# Designing a minibinder for a Priestia DUF4183 domain-containing protein

Target sequence: MATTSLLYVTSSDGEKLEYTDSDASPNSETNEILSPSEVSYINLFINGMIQPQSNYTVEKGKLVLNEPLEETTPIVLQFIIIN

Starting binder sequence: SSELQEELEKRMTPKNVKIALENAPELGKKFKRIAEEKGYDPTNEDDNAKIMMEAIDELAKEKS

The predicted pose of the binder on its target:
């Protein structure tokens, strides 16, 4: 069973709720936000803490948070693909 | 479970968060390898936490 984990990494500016492909850190494994229909599972980590699915929405090219984060807060979006 | 999530949160110190952010491709590769070697299910919340903790521990050791 083949597992792929792709990480999109960014950080908050203190105000924005929407993050797109262009917000990816240069250190990201992927700069593309994949849709839920393209992957097996999505996890969001904020400051290293996994978030319940109800706290955010993901669609192709866009991550939307329910509330703004403090400036510089690390954000990691993990895409899991199982073949 | 809440116990594994608490352990992951403790493992994600400011130093480890910085390492993960700076080395996301390596972390992703470690996550994949550990999931496959240990037979963990990365879509299970408890298993995902276990994989991530092992991957972070290994990465942090390499970057220390």
């Amino acid at each position: 069973m083949a597992t792929t984990s792709l990480l999109y990494v960014t950080s908050s500016d203190g105000e924005k709720l929407e993050y797109t492909d262009s917000d990816a850190s240069p250190n990201s494994e992927t700069n593309e936000i994949l849709s839920p229909s393209e992957v097996s599972y999505i996890n969001l980590f904020i400051n290293g803490m996994i978030q319940p699915q109800s706290n955010y929405t993901v669609e192709k090219g866009k991550l939307v948070l329910n509330e703004p984060l403090e400036e510089t807060t690390p954000i990691v979006l993990q895409f899991i693909i199982i073949n | 479970s809440s116990e594994l999530q608490e352990e992951l949160e403790k493992r994600m110190t400011p130093k480890n968060v910085k390492i993960a952010l700076e080395n996301a491709p390596e972390l992703g590769k470690k996550f994949k390898r550990i999931a496959e070697e240990k037979g963990y299910d990365p879509t299970n919340e408890d298993d995902n936490a276990k994989i991530m903790m092992e991957a972070i521990d290994e990465l942090a050791k390499e970057k220390s």

All structures and binding outcomes here are computed predictions, not experimental measurements.

## Helix 4 and the loop before it

Binder Glu45, in helix 4, only grazes target Tyr41. Does the Glu45Arg variant bind less well than the baseline, the best design so far and for now the starting sequence?

Prediction: Yes, less well. No reliable binding arrangement emerges. The replacement reverses a charge and lengthens the side chain, but the faint original contact does not explain the loss.

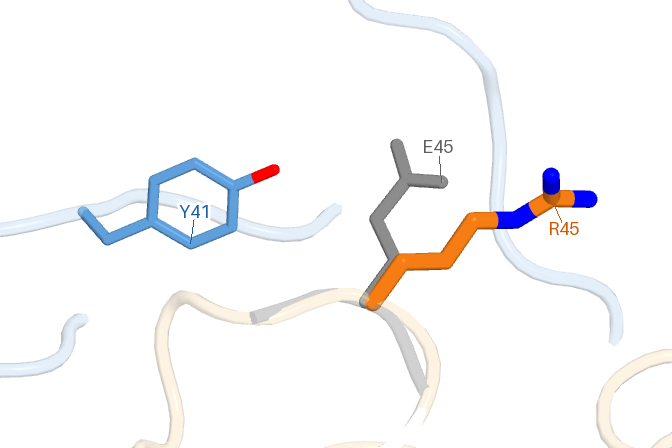
Glu45Arg overlaid on the baseline pose near Tyr41, with the old side chain gray, the new one orange and target residues blue. Throughout, dashed lines are the polar contacts of just the one model drawn; only those that persist from model to model count as bonds in the text.

Binder Met53, also in helix 4, has no lasting contact with the target. Would the Met53Lys variant bind less well than the baseline?

Prediction: No, about as well, and the baseline stays. Lysine makes no lasting contact either. Binder Glu45 and Ala49 gain contact with target Ile50 while others loosen at target Ile50 and Thr3, perhaps an even trade.

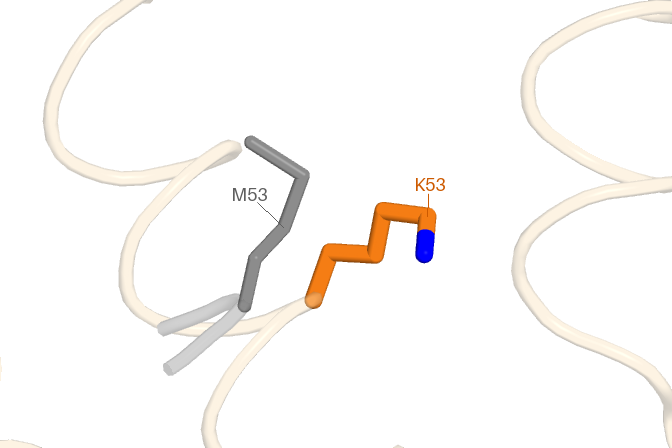
Met53Lys, with no target residue close enough to show.

Binder Pro42, in the loop before helix 4, rests on target Ile80 and Ile82. Is the Pro42Val variant a better binder than the baseline?

Prediction: No, it is a poorer one, and its placement is uncertain. Valine is still nonpolar but lacks proline's backbone constraint, which may matter in this version of the loop.

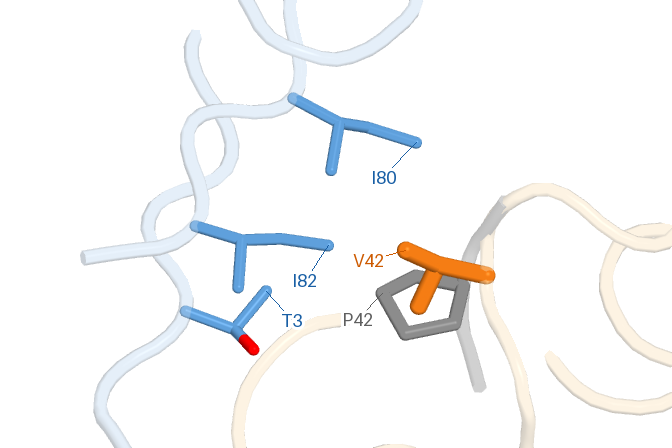
Pro42Val beside target Thr3, Ile80 and Ile82.

Binder Asn48, in helix 4, hydrogen-bonds to target Asn43 and Gln78. Does the Asn48Tyr variant bind less well than the baseline?

Prediction: Yes, less well, with no dependable fit. A bulky ring probably cannot reproduce the bonds a small amide makes to these polar strand residues.

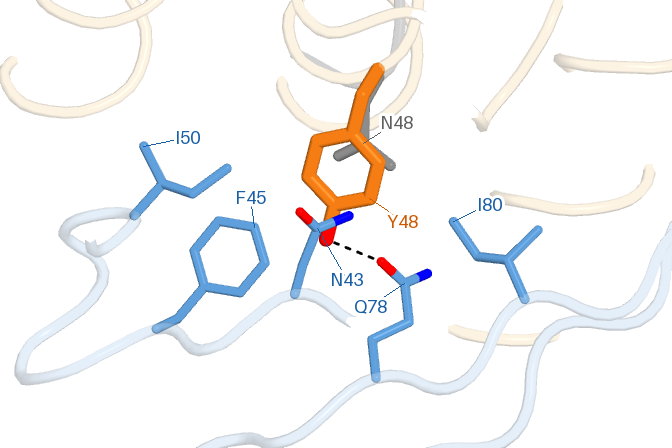
Asn48Tyr among target Asn43, Phe45, Ile50, Gln78 and Ile80.

Binder Pro42 still rests on target Ile80 and Ile82, and binder Glu45 grazes target Tyr41. Would a variant combining Pro42Val and Glu45Arg bind less well than the baseline?

Prediction: No, it would bind far better, and it becomes the baseline. Val42 only brushes target Thr3 and Ile80, while Arg45 lies against target Ile50 and hydrogen-bonds to the backbone of target Gln51. Binder Leu8 and Ala49 gain contacts with target Met49 and Ile50 respectively, though some others fade.

Each replacement alone is unfavorable, so the gain belongs to the pair. Possibly valine lets the loop adjust so that arginine's long side chain can reach the target's backbone.

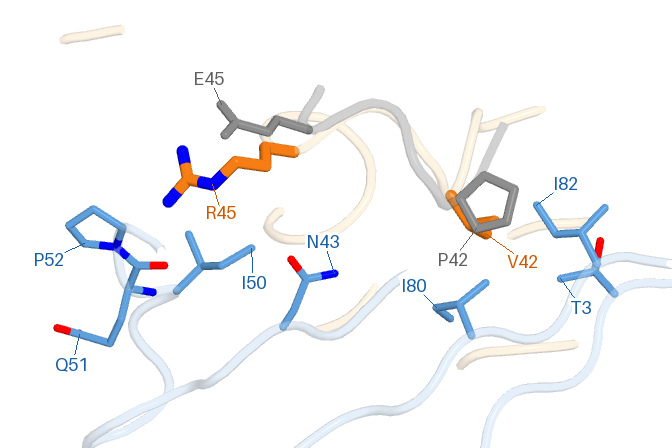
Pro42Val and Glu45Arg near target Thr3, Ile50, Gln51, Ile80 and Ile82.

## Helices 1, 3 and 4 against the target's strands and loops

Binder Gln5, in helix 1, skims target Met49, and binder Pro25, in helix 3, skims target Asn27 and Glu29. Is the variant with Gln5Glu and Pro25Asn a better binder than the baseline?

Prediction: No, it is far poorer and finds no convincing position. Added charge or the loss of proline's rigidity could be responsible, but the two replacements cannot be separated.

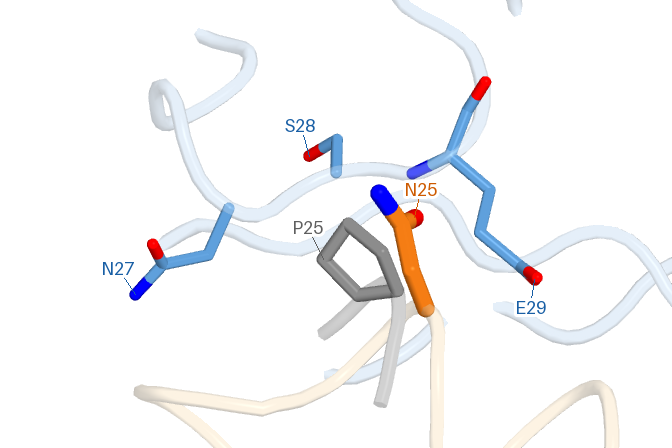
Pro25Asn beside target Asn27, Ser28 and Glu29.

Binder Lys32, in helix 3, now makes only glancing contact with target Thr3. Does the Lys32His variant bind less well than the baseline?

Prediction: Yes, much less well, with no reliable arrangement. So light a contact does not explain this, though the shorter, mostly neutral histidine might support the helix less well.

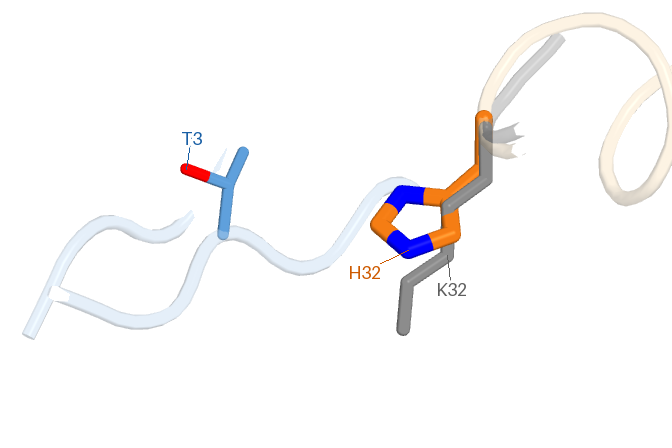
Lys32His overlaid on the baseline pose near target Thr3.

Binder Leu8, in helix 1, leans on target Met49, while binder Gly28, in helix 3, grazes target Leu7 and Glu29. Would the variant with Leu8Gln and Gly28Phe bind less well than the baseline?

Prediction: Yes, less well. Gln8 keeps the Met49 contact and Phe28 reaches target Ser5. Helix 2 gains contacts, but helix 3 loses its hold on target Leu7, Ser28 and Gln78. The new ring may push that helix away, although neither replacement is tested alone.

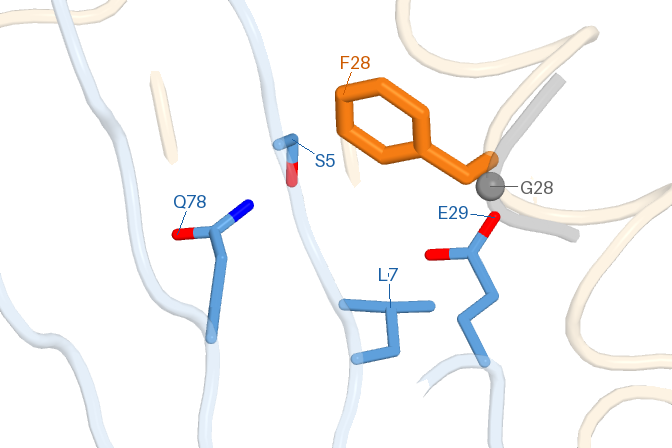
Gly28Phe near target Ser5, Leu7, Glu29 and Gln78.

Binder Leu8 touches target Met49, and binder Asn48 hydrogen-bonds to target Gln78. Is the variant with Leu8Phe and Asn48Ala a better binder than the baseline?

Prediction: No, it is poorer. Phe8 covers target Gly48 and Met49, and binder Val42 settles onto target Ile80, but Ala48 only brushes target Asn43, Phe45 and Ile50. Losing the hydrogen bond is a plausible cost, consistent with Asn48Tyr, though Phe8 may contribute.

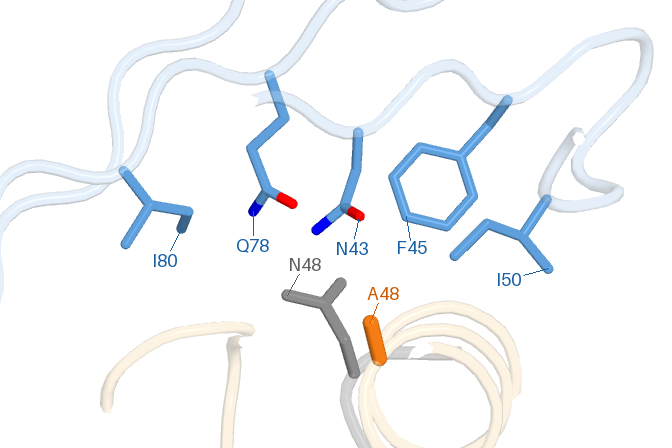
Asn48Ala among target Asn43, Phe45, Ile50, Gln78 and Ile80.

Binder Leu27, in helix 3, sits against target Leu7. Does the Leu27Tyr variant bind less well than the baseline?

Prediction: Yes, far less well, and its placement is doubtful. Two leucines make a snug nonpolar contact, which a larger ring with a polar hydroxyl probably disrupts.

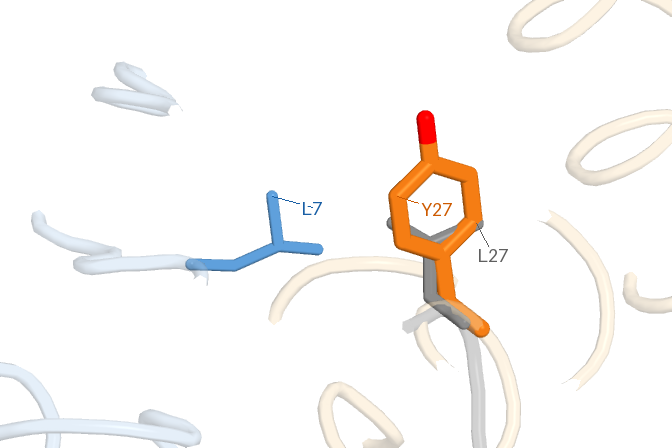
Leu27Tyr overlaid on the baseline pose beside target Leu7.

Binder Met52, in helix 4, lies on target Phe45. Would the Met52Asn variant bind less well than the baseline?

Prediction: Yes, much less well, with no trustworthy fit. Flexible, nonpolar methionine can mold itself to an aromatic ring, whereas short, polar asparagine likely leaves that surface poorly covered.

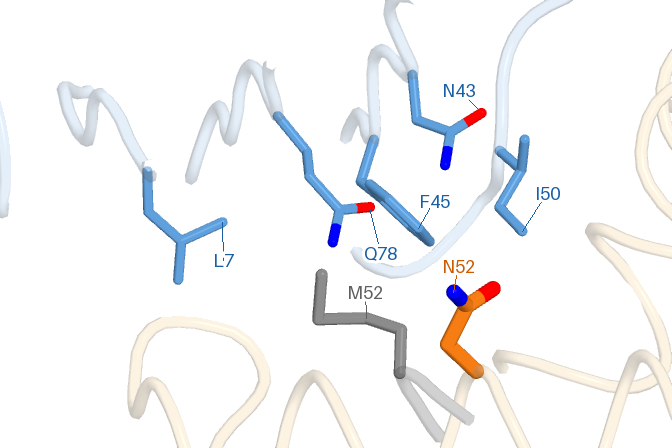
Met52Asn near target Leu7, Asn43, Phe45, Ile50 and Gln78.

Binder Ala24, in helix 3, nestles against target Ser28. Is the Ala24Met variant a better binder than the baseline?

Prediction: No, it is far poorer and has no well-defined position. The binder comes close to this target loop, probably leaving room for little more than alanine's methyl group.

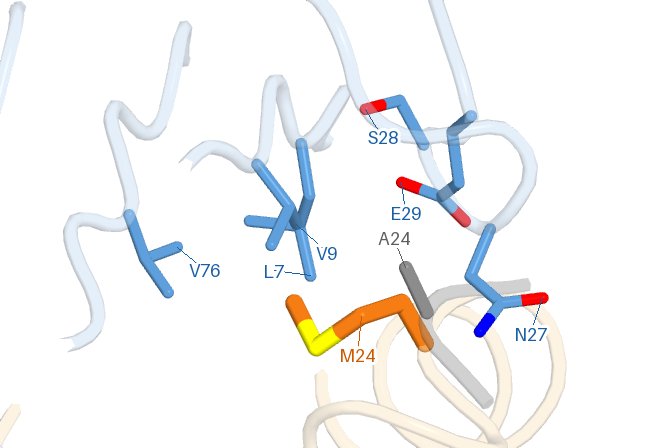
Ala24Met among target Leu7, Val9, Asn27, Ser28, Glu29 and Val76.

## Helix 2 and the patch around target Pro74

Binder Glu22, in helix 2, hydrogen-bonds through its backbone to target Asn27. Does the Glu22Ala variant bind less well than the baseline?

Prediction: Yes, far less well, with no reliable arrangement. Alanine has the same backbone groups, so that bond does not explain the result. A longer polar side chain may help in some indirect way.

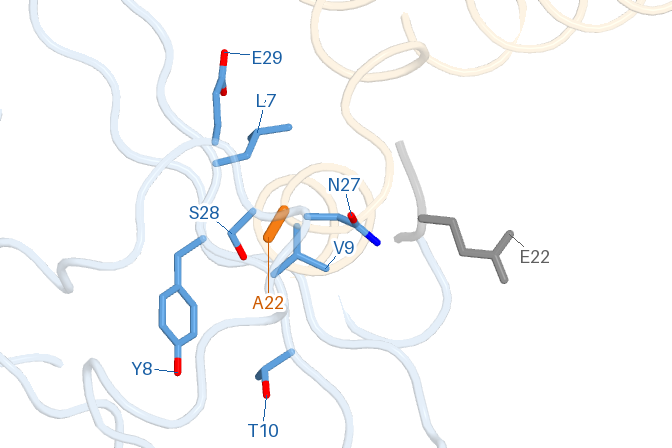
Glu22Ala overlaid on the baseline pose near target Val9, Asn27, Ser28 and Glu29.

Binder Val17, in helix 2, touches target Asn47 and Pro74. Would the Val17Lys variant bind less well than the baseline?

Prediction: Yes, much less well, and no convincing fit appears. A long, charged side chain seems ill suited to a spot where compact valine meets the nonpolar proline ring.

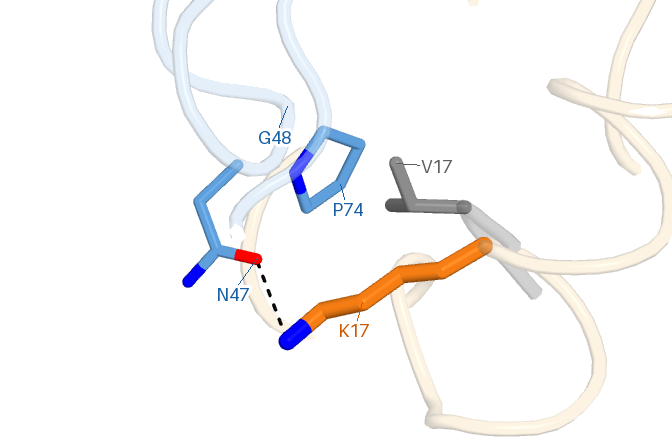
Val17Lys near target Asn47, Gly48 and Pro74.

Binder Leu21, in helix 2, presses on target Val9 and Pro74. Is the Leu21Met variant a better binder than the baseline?

Prediction: No, it is far poorer, with uncertain placement. Both side chains are nonpolar, which suggests that this patch depends on leucine's branched shape as well as its chemistry.

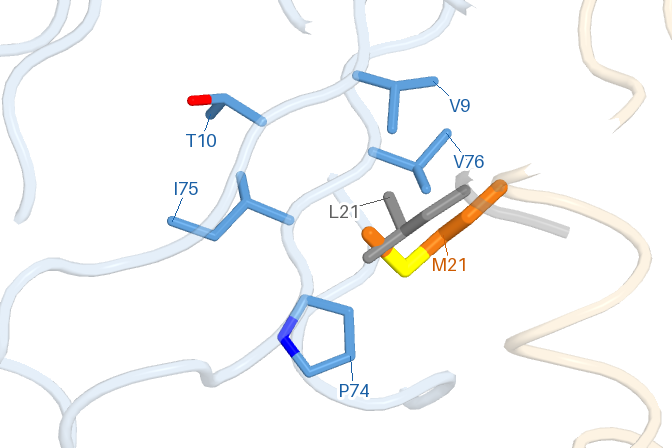
Leu21Met beside target Val9, Pro74 and Val76.

Binder Val17 still meets target Asn47 and Pro74. Does the Val17Tyr variant bind less well than the baseline?

Prediction: Yes, less well, though the loss is smaller than with lysine. Tyr17 keeps both contacts, touches target Gly48 and hydrogen-bonds to its backbone, but binder Leu8 leaves target Met49. The ring may preserve nonpolar contact while its bulk shifts the binder. An extra hydrogen bond need not be a net gain.

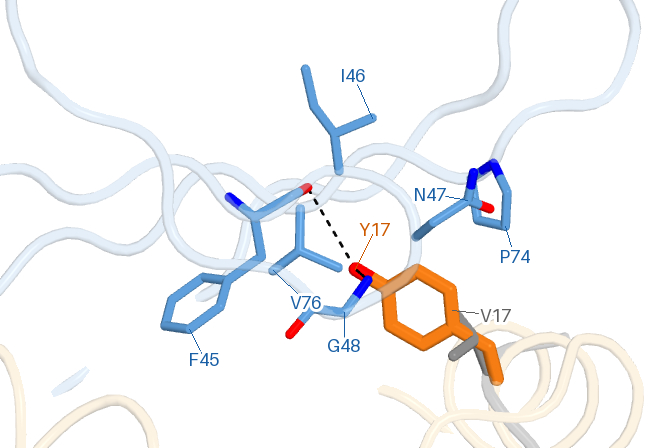
Val17Tyr near target Phe45, Asn47, Gly48, Pro74 and Val76.

## Around the target loops at Gly48 and Asn27

Binder Met53 has no lasting target contact in the baseline carrying Val42 and Arg45. Would the Met53Lys variant bind less well than this baseline?

Prediction: No, it would bind better, and it becomes the baseline. Lys53 just brushes target Gly48. Binder Lys18 gains contact with target Thr72 and Pro74, while binder Leu8 and Met12 lose contact with target Met49 and Gly48. The same replacement is neutral in the starting design, so the benefit seems indirect and dependent on the surrounding sequence.

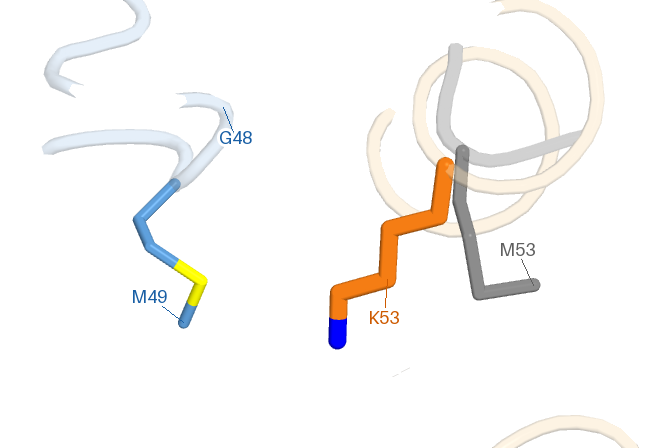
Met53Lys near target Gly48 and Met49.

Binder Glu22 retains its backbone hydrogen bond to target Asn27. Is the Glu22Gln variant a better binder than the baseline?

Prediction: Yes, it is better, and it is carried forward. Gln22 keeps that bond, and binder Glu9 gains contact with target Met49. Removing a negative charge near target Glu29 may help, but alanine also removes it and fares badly in the earlier baseline. Glutamine's length and polarity probably matter too.

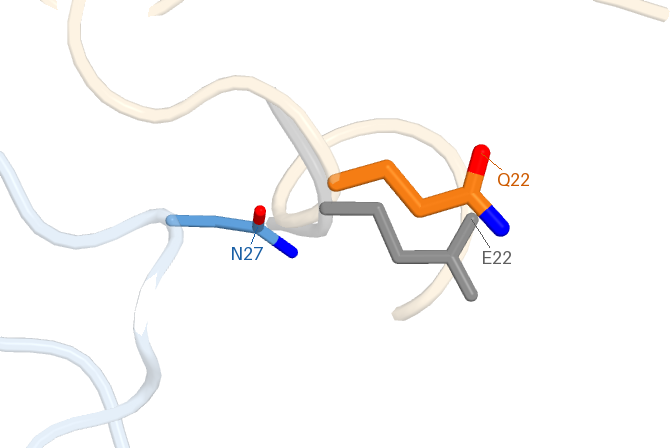
Glu22Gln beside target Asn27.

Binder Met12, in the loop after helix 1, hydrogen-bonds through its backbone to target Asn47. Does the Met12Phe variant bind less well than the baseline?

Prediction: Yes, less well, so methionine stays. Phe12 rests on target Gly48, but the hydrogen bond disappears, as does binder Glu9's contact with target Met49. The rigid ring may displace the loop's backbone.

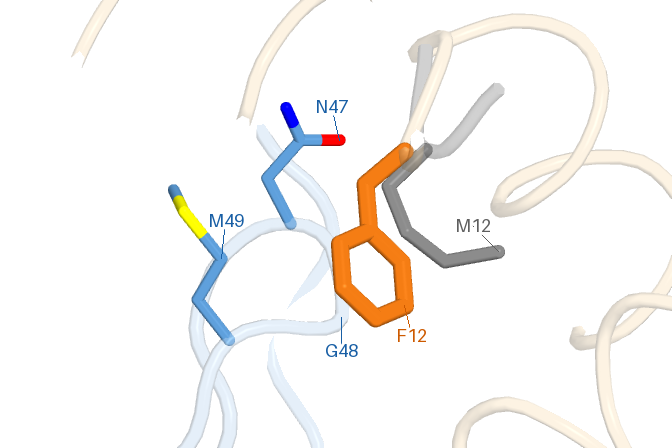
Met12Phe near target Asn47, Gly48 and Met49.

## What this target wants

The best design carries Glu22Gln, Pro42Val, Glu45Arg and Met53Lys. It is predicted to bind far better than the starting design, with a confidently modelled interface.

Final binder sequence: SSELQEELEKRMTPKNVKIALQNAPELGKKFKRIAEEKGYDVTNRDDNAKIMKEAIDELAKEKS

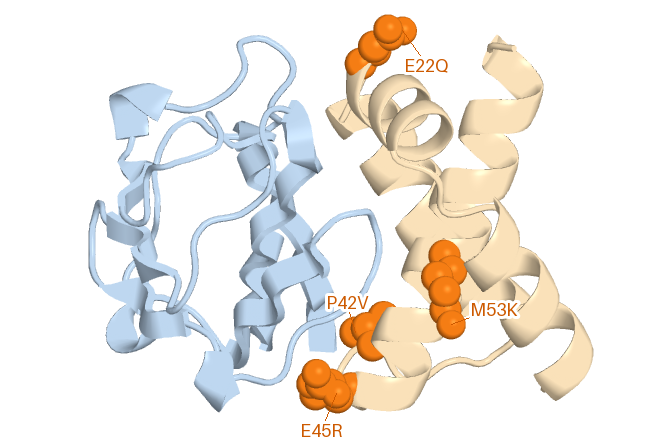
The final complex, with the target pale blue, the binder pale orange and the side chains that differ from the start as orange spheres.

The predictions favor closely fitted nonpolar side chains on the target's strands: binder Val17 on target Pro74, Leu21 on target Val9 and Val76, Leu27 on target Leu7, and Met52 on target Phe45. They also favor a small residue at binder position 24, against target Ser28.

Polar contacts complete the modelled interface. Binder Asn48 bonds to target Gln78, Lys18 to target Thr72, and Arg45 to the backbone of target Gln51, while the backbones of binder Met12 and Gln22 bond to target Asn47 and Asn27. Arg45 is favored together with Val42, and Lys53 once that pair is present.

The predictions argue against aromatic rings at binder positions 12, 17, 27 and 48, charge at 17, methionine at 21 or 24, alanine at 22, histidine at 32 and a short polar residue at 52. They favor preserving this close fit and judging each replacement alongside the others, since its effect can depend on them.